This post follows a 65-residue minibinder as it is changed piece by piece against an ASCH domain-containing protein from Hymenobacter. The target sequence shown may be only one domain of the full protein.

Target sequence: MKIPSEAAKPAIIHYSAQSGNACLPDLLDALQHALAGDLYWETQLQRVRQQSGATIHIGVFIEPYLQFILEGKKTLESRFSVNRTAPYRQVRDGDILLLKRSGGPIVGICCITHAWFHVLDPKTWSSLQSQYAQALCISDPAFWQEKQKANYASLMQVRYVRPITPTISFIKSDRRGWLALIQPEIPAQCL

The starting design is a small protein with helices joined by loops.

Starting design: QSPFANVSPEELRQLRRFERLYNRRYGGGKARRFSPSELYDKAYAHIDFFDAVMNSEDDEDLLRR

Predicted complex (target, then binder):
């Protein structure tokens, strides 16, 4: 993979749990620059700037699954957890997902067009494996055995996948593989 | 699909480091050798841990929980 160090520097965004969503304006600026000229993504980013409660997620991905998403081969992502941690019940249809390479930068963007969630038991496990393994691009049954202790599943259909050039360095000390950056919701006084 | 067709020597070194740390954290005191395909699947199943490994060179801190 070619390193884009000679023509442009990637934007660098620092995240920490104590600063929370403070990085969001700089992240949106970097995304706007990288996506300039794309009407769909310009519209989506403008909506995020202007709407309380709008959410950008950052998911950590590894090869080969990241490349499958970027190529459009993988349109379904899943996350499994013991506890009710992100993304479980924290993703809404229309949310933006940034594709961050593990140990690396944000390399892509997509829209989560549909999200749904399961509380897992043995019947649900059998159903998820049989129904979704192909769409998840999971061929090894050992994956499902490794996740047998999970109590929660989040399933997210992704579309409008676009590589981001230049890439965006996202530096976090947080060990979580999924982060939600939420515009603060302004309480409604009267509807 | 062939994960090693697209894996640089640096990526392979990182996978083998992950293998060592995975064994220490999840292996119950046993050191197992995994195929590269198995390592990708284990990394995917433990993506928070894999990401922590990729972001730190401090093995002892990574194993602390």
């Amino acid at each position: 993979m070619k390193i884009p160090s000679e023509a442009a520097k990637p934007a660098i965004i620092h995240y920490s749990a104590q600063s929370g969503n403070a990085c969001l304006p700089d992240l949106l600026d970097a995304l706007q620059h990288a996506l300039a000229g794309d009407l769909y993504w310009e519209t989506q980013l403008q909506r995020v700037r202007q709407q309380s409660g709008a959410t950008i997620h950052i998911g950590v991905f590894i090869e080969p699954y990241l490349q499958f998403i970027l190529e459009g081969k993988k349109t379904l992502e899943s996350r499994f957890s013991v506890n009710r941690t992100a993304p479980y019940r924290q993703v809404r249809d229309g949310d933006i997902l940034l594709l961050k390479r593990s140990g690396g930068p944000i390399v892509g963007i997509c829209c989560i067009t549909h999200a749904w969630f399961h509380v897992l038991d043995p019947k649900t496990w059998s159903s998820l494996q049989s129904q979704y393994a192909q769409a998840l691009c999971i061929s090894d049954p050992a994956f499902w055995q490794e996740k047998q202790k999970a109590n929660y599943a989040s399933l997210m259909q992704v579309r409008y996948v676009r590589p981001i050039t230049p890439t965006i360095s996202f530096i976090k000390s947080d060990r979580r593989g999924w982060l939600a950056l939420i515009q603060p919701e302004i309480p409604a006084q009267c509807l | 699909q062939s994960p090693f067709a697209n894996v640089s020597p640096e990526e392979l070194r990182q996978l083998r480091r992950f293998e060592r740390l995975y064994n220490r954290r999840y292996g119950g005191g046993k050191a197992r050798r995994f195929s590269p395909s198995e390592l990708y699947d284990k990394a995917y199943a433990h993506i928070d841990f894999f990401d922590a490994v990729m972001n730190s060179e401090d093995d002892e801190d990574l194993l602390r929980r």

How does it sit on the target? The model gives no confident answer: it doesn't settle on one placement, so no contact can be assigned to any residue of the starting design. Its sequence mixes greasy, aromatic and charged side chains, and the swaps below test several of each. The structures and the effects of each swap were all calculated, the latter from interface scores, and nothing here was measured in an experiment. Each variant is compared with the baseline, meaning the best design so far.

### Aspartate at position 57

Does a slightly shorter acid in a loop matter? This variant puts aspartate in place of Glu57, which lies in a loop of the binder. With no trusted placement for the baseline, there are no contacts to list for the glutamate.

The variant is predicted to bind about as well as the baseline, which stays as it was. The aspartate has no trusted placement either. The swap keeps the negative charge and shortens the side chain by one carbon, so a small effect is unsurprising.

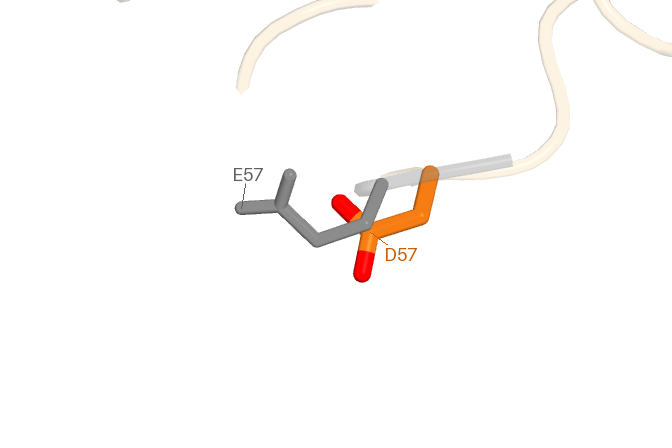
Aspartate in place of Glu57, with the old side chain in gray and the new one in orange; no target residue, which would be blue, is close enough to be drawn. These views use one predicted model apiece and draw its polar contacts as dashes; a bond that most other predictions lack is treated as absent in the text.

### Asparagine at position 47

Can a greasy position in the third helix take a polar side chain? Here asparagine stands in place of Ile47. What the isoleucine touches in the baseline can't be said with confidence.

The swap is predicted to weaken binding, and the baseline is kept. The asparagine has no reliable placement, so contacts can't explain the result. What is certain is the chemistry of the change: a branched hydrocarbon gives way to a polar amide.

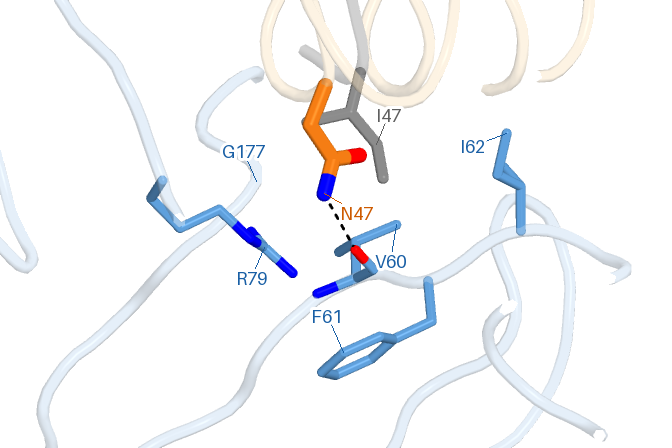
Asparagine in place of Ile47, shown with the target's Val60, Phe61, Ile62, Arg79 and Gly177.

### Aspartate at position 47

What if the same position carries a full negative charge? This variant has aspartate in place of Ile47, and the isoleucine's surroundings are as uncertain as before.

The modelled interaction gets weaker, and the baseline doesn't change. Again there is no trusted placement to read contacts from. As with asparagine, the hydrocarbon side chain is lost, which may be part of the cost.

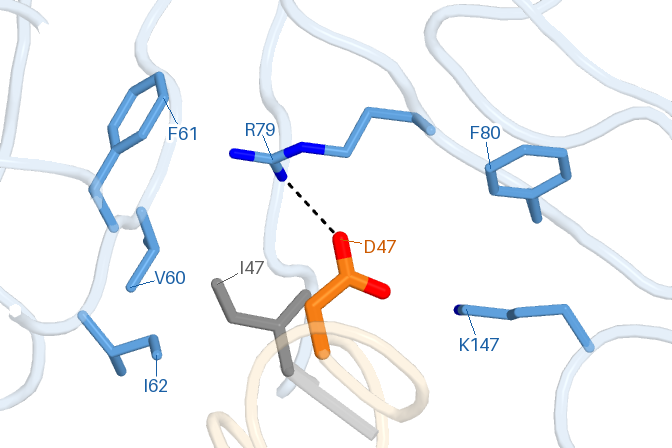
Aspartate in place of Ile47, shown with the target's Val60, Phe61, Ile62, Arg79, Phe80 and Lys147.

### Alanine at position 40

What happens when a large aromatic in the second helix is cut back to a single methyl group? Alanine takes the place of Tyr40, whose own contacts are unknown because the baseline has no settled placement.

This swap is predicted to improve binding by a large margin. It is carried forward, so the new baseline has Ala40. The complex can now be read: Ala40 rests against the target's Tyr65. One likely reason is size, since alanine takes up far less room than tyrosine, but without a trusted "before" picture that remains an inference.

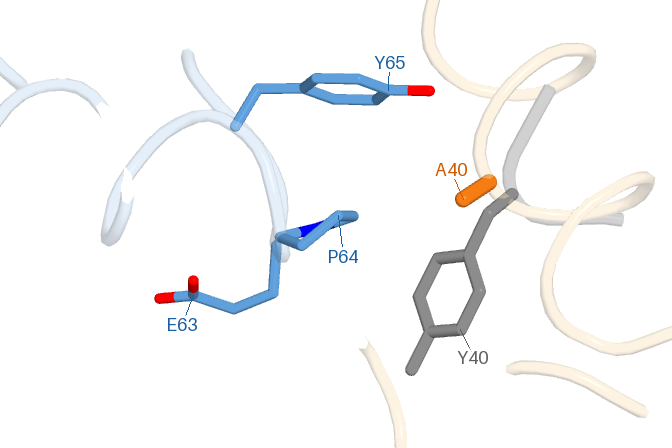
Alanine in place of Tyr40, shown with the target's Glu63, Pro64 and Tyr65.

### Aspartate at position 57, again

Does the loop swap at position 57 behave differently on the new baseline? Aspartate again replaces Glu57, and this time the model can say what the glutamate does: it makes no lasting contact with the target.

The variant is predicted to bind neither better nor worse to any notable degree, and Glu57 stays. The aspartate makes no lasting contact either. A like-for-like charge at a position away from the interface would be expected to change little.

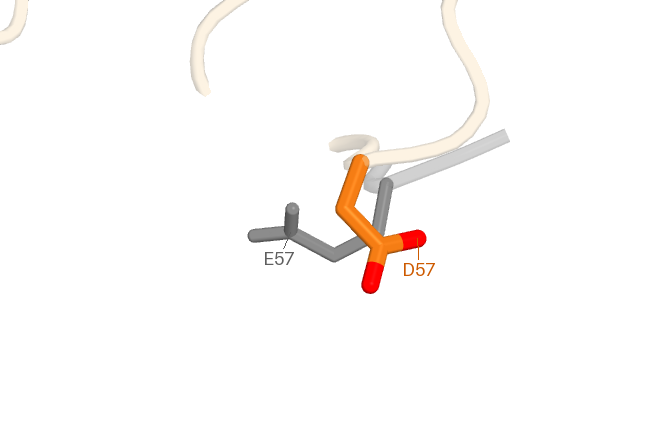
Aspartate in place of Glu57 on the baseline with Ala40; no target residue is close enough to be drawn.

### Aspartate at position 42

How much depends on a positive charge in the second helix? Aspartate is placed where Lys42 was. In the baseline, that lysine forms a salt bridge with the target's Glu146.

The variant is predicted to bind far worse, and Lys42 is kept. The model no longer finds a trusted placement, so the aspartate's contacts are unknown. The likely reason is charge: the swap removes the positive partner of Glu146 and offers a second negative group instead.

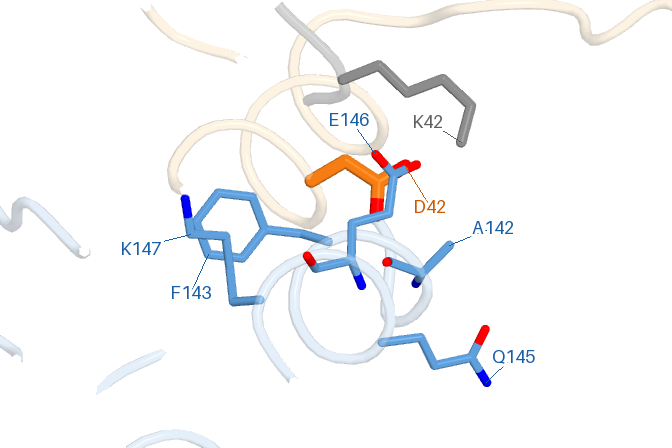
Aspartate in place of Lys42, laid onto the earlier design's placement, with the target's Ala142, Phe143, Gln145, Glu146 and Lys147.

### Alanine at position 41

Is a well-connected acid worth keeping? Alanine replaces Asp41, next door in the second helix. The aspartate hydrogen-bonds to the target's Tyr65 and to the backbone of Ser139 and Asp140. It also lies against Asp140, a residue with the same negative charge.

Binding is predicted to strengthen greatly, and Ala41 joins Ala40 in the baseline. The alanine packs against Asp140 and Phe143. Nearby, the binder's Ser37 now hydrogen-bonds to Asp140, as does the backbone of Glu38, whose side chain no longer crowds that acid. Val7 gains a contact with the target's Glu63, while Tyr44 gives up its packing on Glu77 and its hydrogen bond to the backbone of Ser78. Relief from the repulsion between two acids probably outweighs the lost hydrogen bonds.

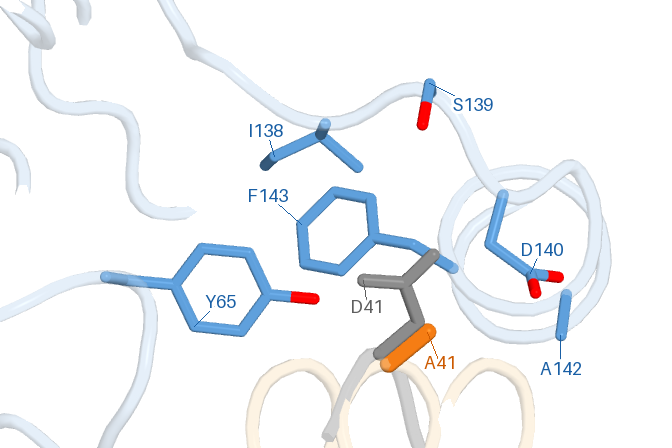
Alanine in place of Asp41, shown with the target's Tyr65, Ile138, Ser139, Asp140, Ala142 and Phe143.

### Asparagine at position 54

Can a polar side chain stand in for a greasy one near the end of the third helix? Asparagine replaces Met54, which packs on the target's Ser102 and Gly103.

The variant is predicted to bind about equally well, so the methionine remains. The asparagine trades that packing for a hydrogen bond to Ser102. Elsewhere, Phe4 comes to rest on the target's Pro64, and Glu11 forms a salt bridge with Arg101 while also sitting near the like-charged Glu63. Serine is small and polar, so it can plausibly accept either kind of neighbor.

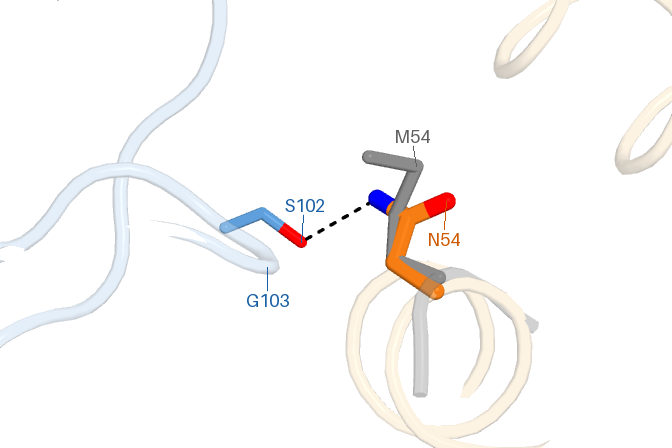
Asparagine in place of Met54, shown with the target's Ser102 and Gly103.

### Leucine at position 53

Does a slightly larger greasy residue help at the neighboring position? Leucine goes in for Val53, also in the third helix. The valine has no lasting contact with the target.

There is no clear change in predicted binding, and Val53 stays. The leucine doesn't reach the target in any lasting way either. With both residues greasy and neither at the interface, little difference is expected.

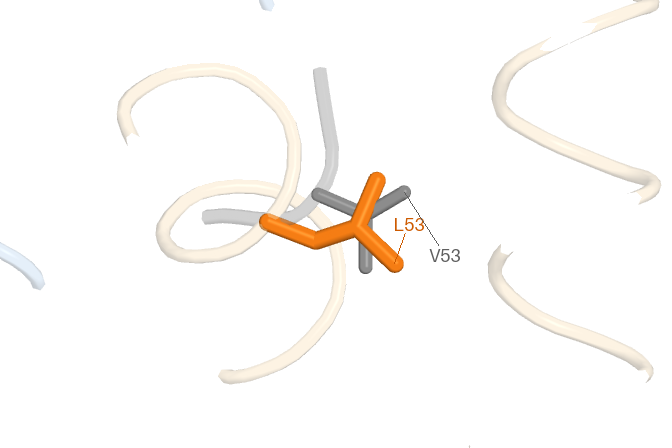
Leucine in place of Val53; no target residue is close enough to be drawn.

### Proline at position 22

What does the tyrosine in the first helix contribute? Proline takes the place of Tyr22, which both packs on the target's Glu146 and hydrogen-bonds to it.

This swap is predicted to impair binding severely, and the tyrosine is retained. The trusted placement disappears, leaving no new contacts to describe. Proline can't supply the tyrosine's hydroxyl or aromatic ring, and it also tends to disrupt helices, so the variant can't tell those two costs apart.

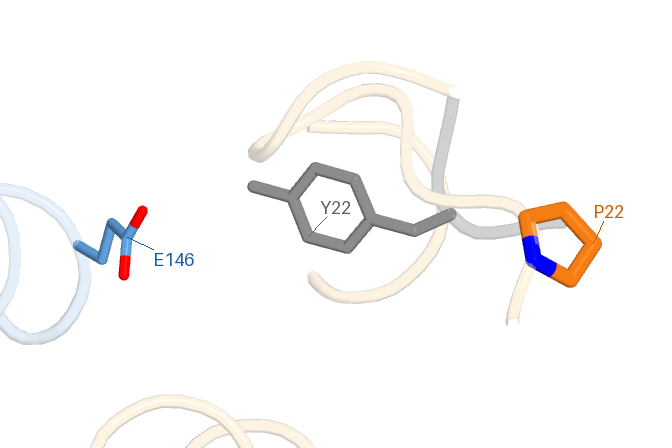
Proline in place of Tyr22, shown with the target's Glu146.

### Aspartate at position 44

Could a small acid replace a big aromatic in the middle of the second helix's contacts? Aspartate is put in for Tyr44. The tyrosine packs on the target's Phe61, Ile62, Tyr65, Ile138 and Phe143, and hydrogen-bonds to Glu77.

The modelled interaction gets much weaker, so Tyr44 stays. The aspartate still touches Ile62 and Phe143 and gains a salt bridge with Lys147, and the binder's Asp51 picks up a hydrogen bond to the backbone of Gly103. Against that, contacts with Phe61, Tyr65, Ile138 and Glu77 are gone, as are Val7's packing on Glu63 and Met54's on Gly103. A small charged group is probably a poor substitute for an aromatic ring among so many greasy neighbors.

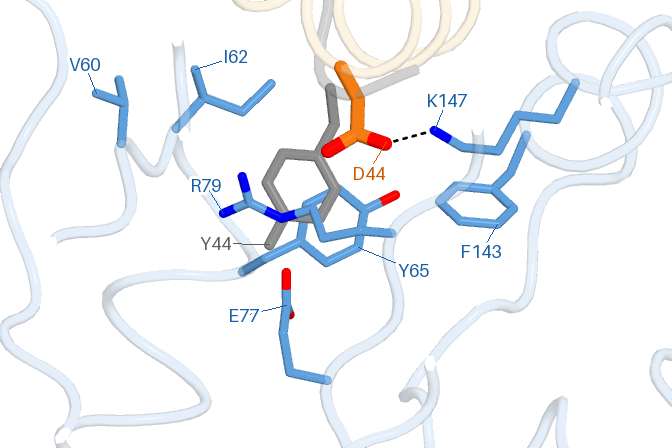
Aspartate in place of Tyr44, shown with the target's Val60, Ile62, Tyr65, Glu77, Arg79, Phe143 and Lys147.

### Histidine at position 48

Does the acid facing an arginine-rich patch have to be an acid? Histidine replaces Asp48 in the third helix. The aspartate packs on the target's Arg176 and hydrogen-bonds to the backbone of Gly177.

The variant is predicted to bind on a par with the baseline, which is left alone. The histidine makes only slight contact with Arg175 and Gly177, while Glu11 gains a salt bridge with Arg101. That gain may offset the local loss, but the contacts don't settle the matter.

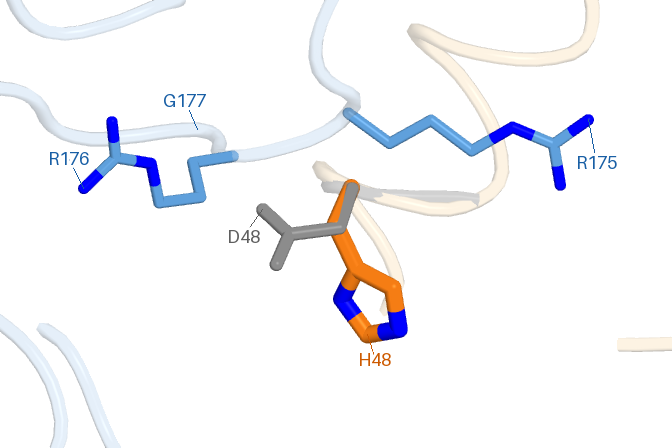
Histidine in place of Asp48, shown with the target's Arg175, Arg176 and Gly177.

### Methionine at position 47

Will any greasy side chain do at position 47? Methionine now replaces Ile47, which in the current baseline packs on the target's Val60 and Ile62.

The swap is predicted to make binding worse, and isoleucine is kept. Yet the methionine touches Val60 and Ile62 and adds Phe61, and Phe4 gains a contact with Pro64. The losses lie elsewhere: Val7 leaves Glu63, and Met54 leaves Gly103. Polarity can't explain this result as it might for asparagine and aspartate. All three replacements lack isoleucine's compact, branched hydrocarbon shape, which may be what the position favors.

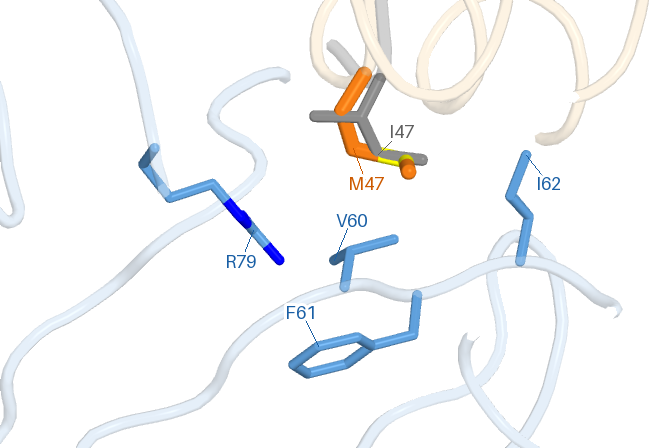
Methionine in place of Ile47, shown with the target's Val60, Phe61, Ile62 and Arg79.

### Arginine at position 38

Would a positive charge suit a position beside the target's Asp140? Arginine replaces Glu38 in the second helix. The glutamate's contact is through its backbone, which hydrogen-bonds to Asp140.

Binding is predicted to weaken sharply, and Glu38 remains. The whole binder shifts on the target, and the arginine finds no lasting contact. Pro3's packing on Pro64, Val7's on Glu63 and Tyr22's on Glu146 all go. Charge alone would suggest attraction to Asp140, so the contacts show what is lost but not why the binder moves.

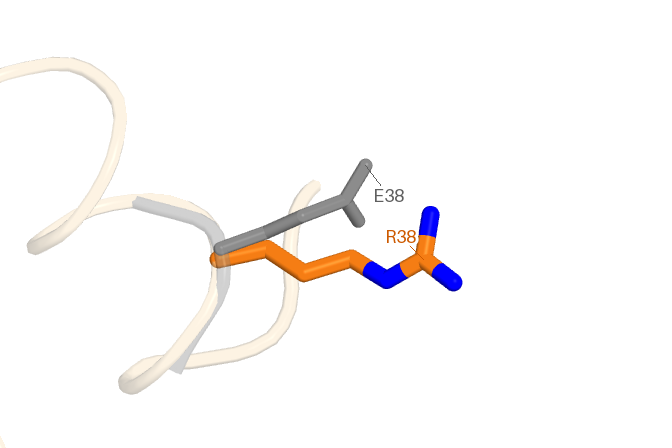
Arginine in place of Glu38, with the old binder laid onto the new placement; no target residue is close enough to be drawn.

### Tyrosine at position 11

Can an edge position in the first helix be turned into a real contact? Tyrosine replaces Glu11, which makes only slight contact with the target's Arg101.

The variant is predicted to bind much as the baseline does, so Glu11 stays. The tyrosine does find partners: it packs on Ile62 and Glu63 and hydrogen-bonds to the backbone of Glu63, while Phe4 settles on Pro64. Why these additions bring no predicted gain isn't clear from the contacts.

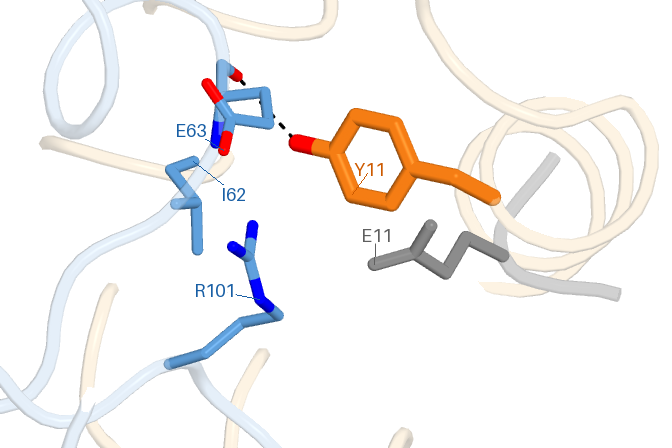
Tyrosine in place of Glu11, shown with the target's Ile62, Glu63 and Arg101.

### Proline at position 41

If a small, uncharged residue is present at position 41, can it be proline? This variant puts proline in place of Ala41, which packs on the target's Asp140 and Phe143.

It is predicted to bind worse, and the alanine is kept. The proline touches the same two residues, and Glu11 gains packing on Glu63. But Ser37 loses its hydrogen bond to Asp140, Pro3 leaves Pro64 and Val7 leaves Glu63. Since the local packing survives, the likelier problem is proline's poor fit within a helix.

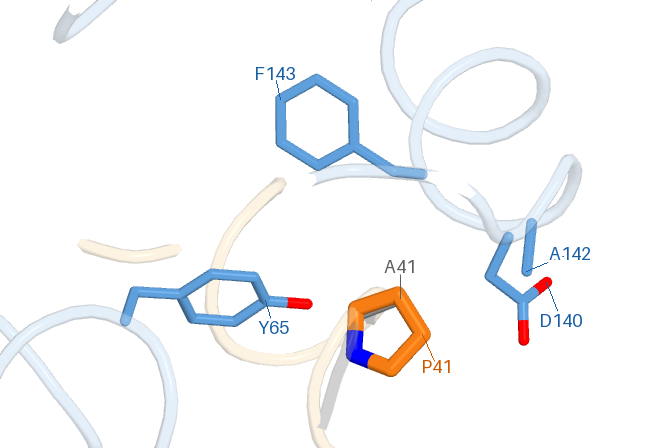
Proline in place of Ala41, shown with the target's Tyr65, Asp140, Ala142 and Phe143.

### The best design

The best design carries two swaps, alanine in place of Tyr40 and alanine in place of Asp41. It is predicted to bind far better than the starting design, and its modelled placement is confident.

Final design: QSPFANVSPEELRQLRRFERLYNRRYGGGKARRFSPSELAAKAYAHIDFFDAVMNSEDDEDLLRR

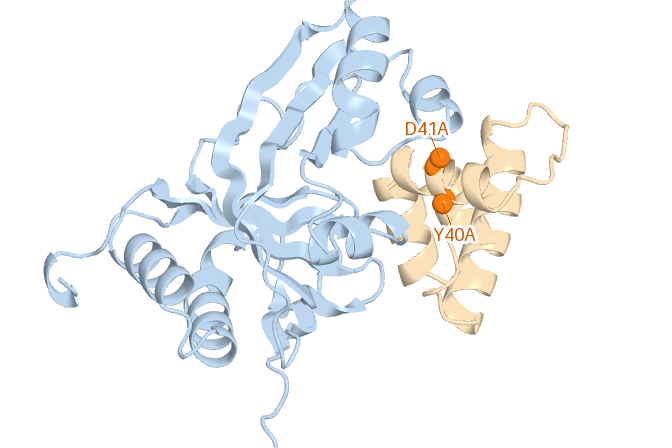
The whole final complex, with the target in pale blue, the binder in pale orange and the side chains that differ from the start as orange spheres.

### What this target wants from a binder

The predictions favor a second helix that lies close to the target with small residues at positions 40 and 41. Alanine does well at both. At 41, an acid faces the target's Asp140 and is best avoided, and proline is disfavored even though it is small and uncharged.

Around that helix, the target's Glu146 favors a positive partner, the role Lys42 plays; reversing that charge is predicted to be very costly. Tyr22 also meets Glu146, although only proline was tried there, so the value of the tyrosine itself remains uncertain. At position 38, arginine is strongly disfavored for reasons the contacts leave open.

The greasy surface formed by the target's Val60, Phe61, Ile62, Tyr65, Ile138 and Phe143 favors a broad aromatic at position 44 and isoleucine at position 47. An acid is disfavored at both, and at 47 so are asparagine and even methionine. Phe50 also packs on Ile62, but it wasn't tested.

The target's basic patch, with Lys172, Arg175 and Arg176, meets the binder's Asp51, Asp61 and Asp48. The first two form salt bridges in the model but were never varied, while histidine at 48 is predicted to do about as well. Positions 11, 53, 54 and 57 also tolerate the swaps tried. The tyrosine at 11 is a useful caution: added contacts alone don't ensure a stronger predicted interaction.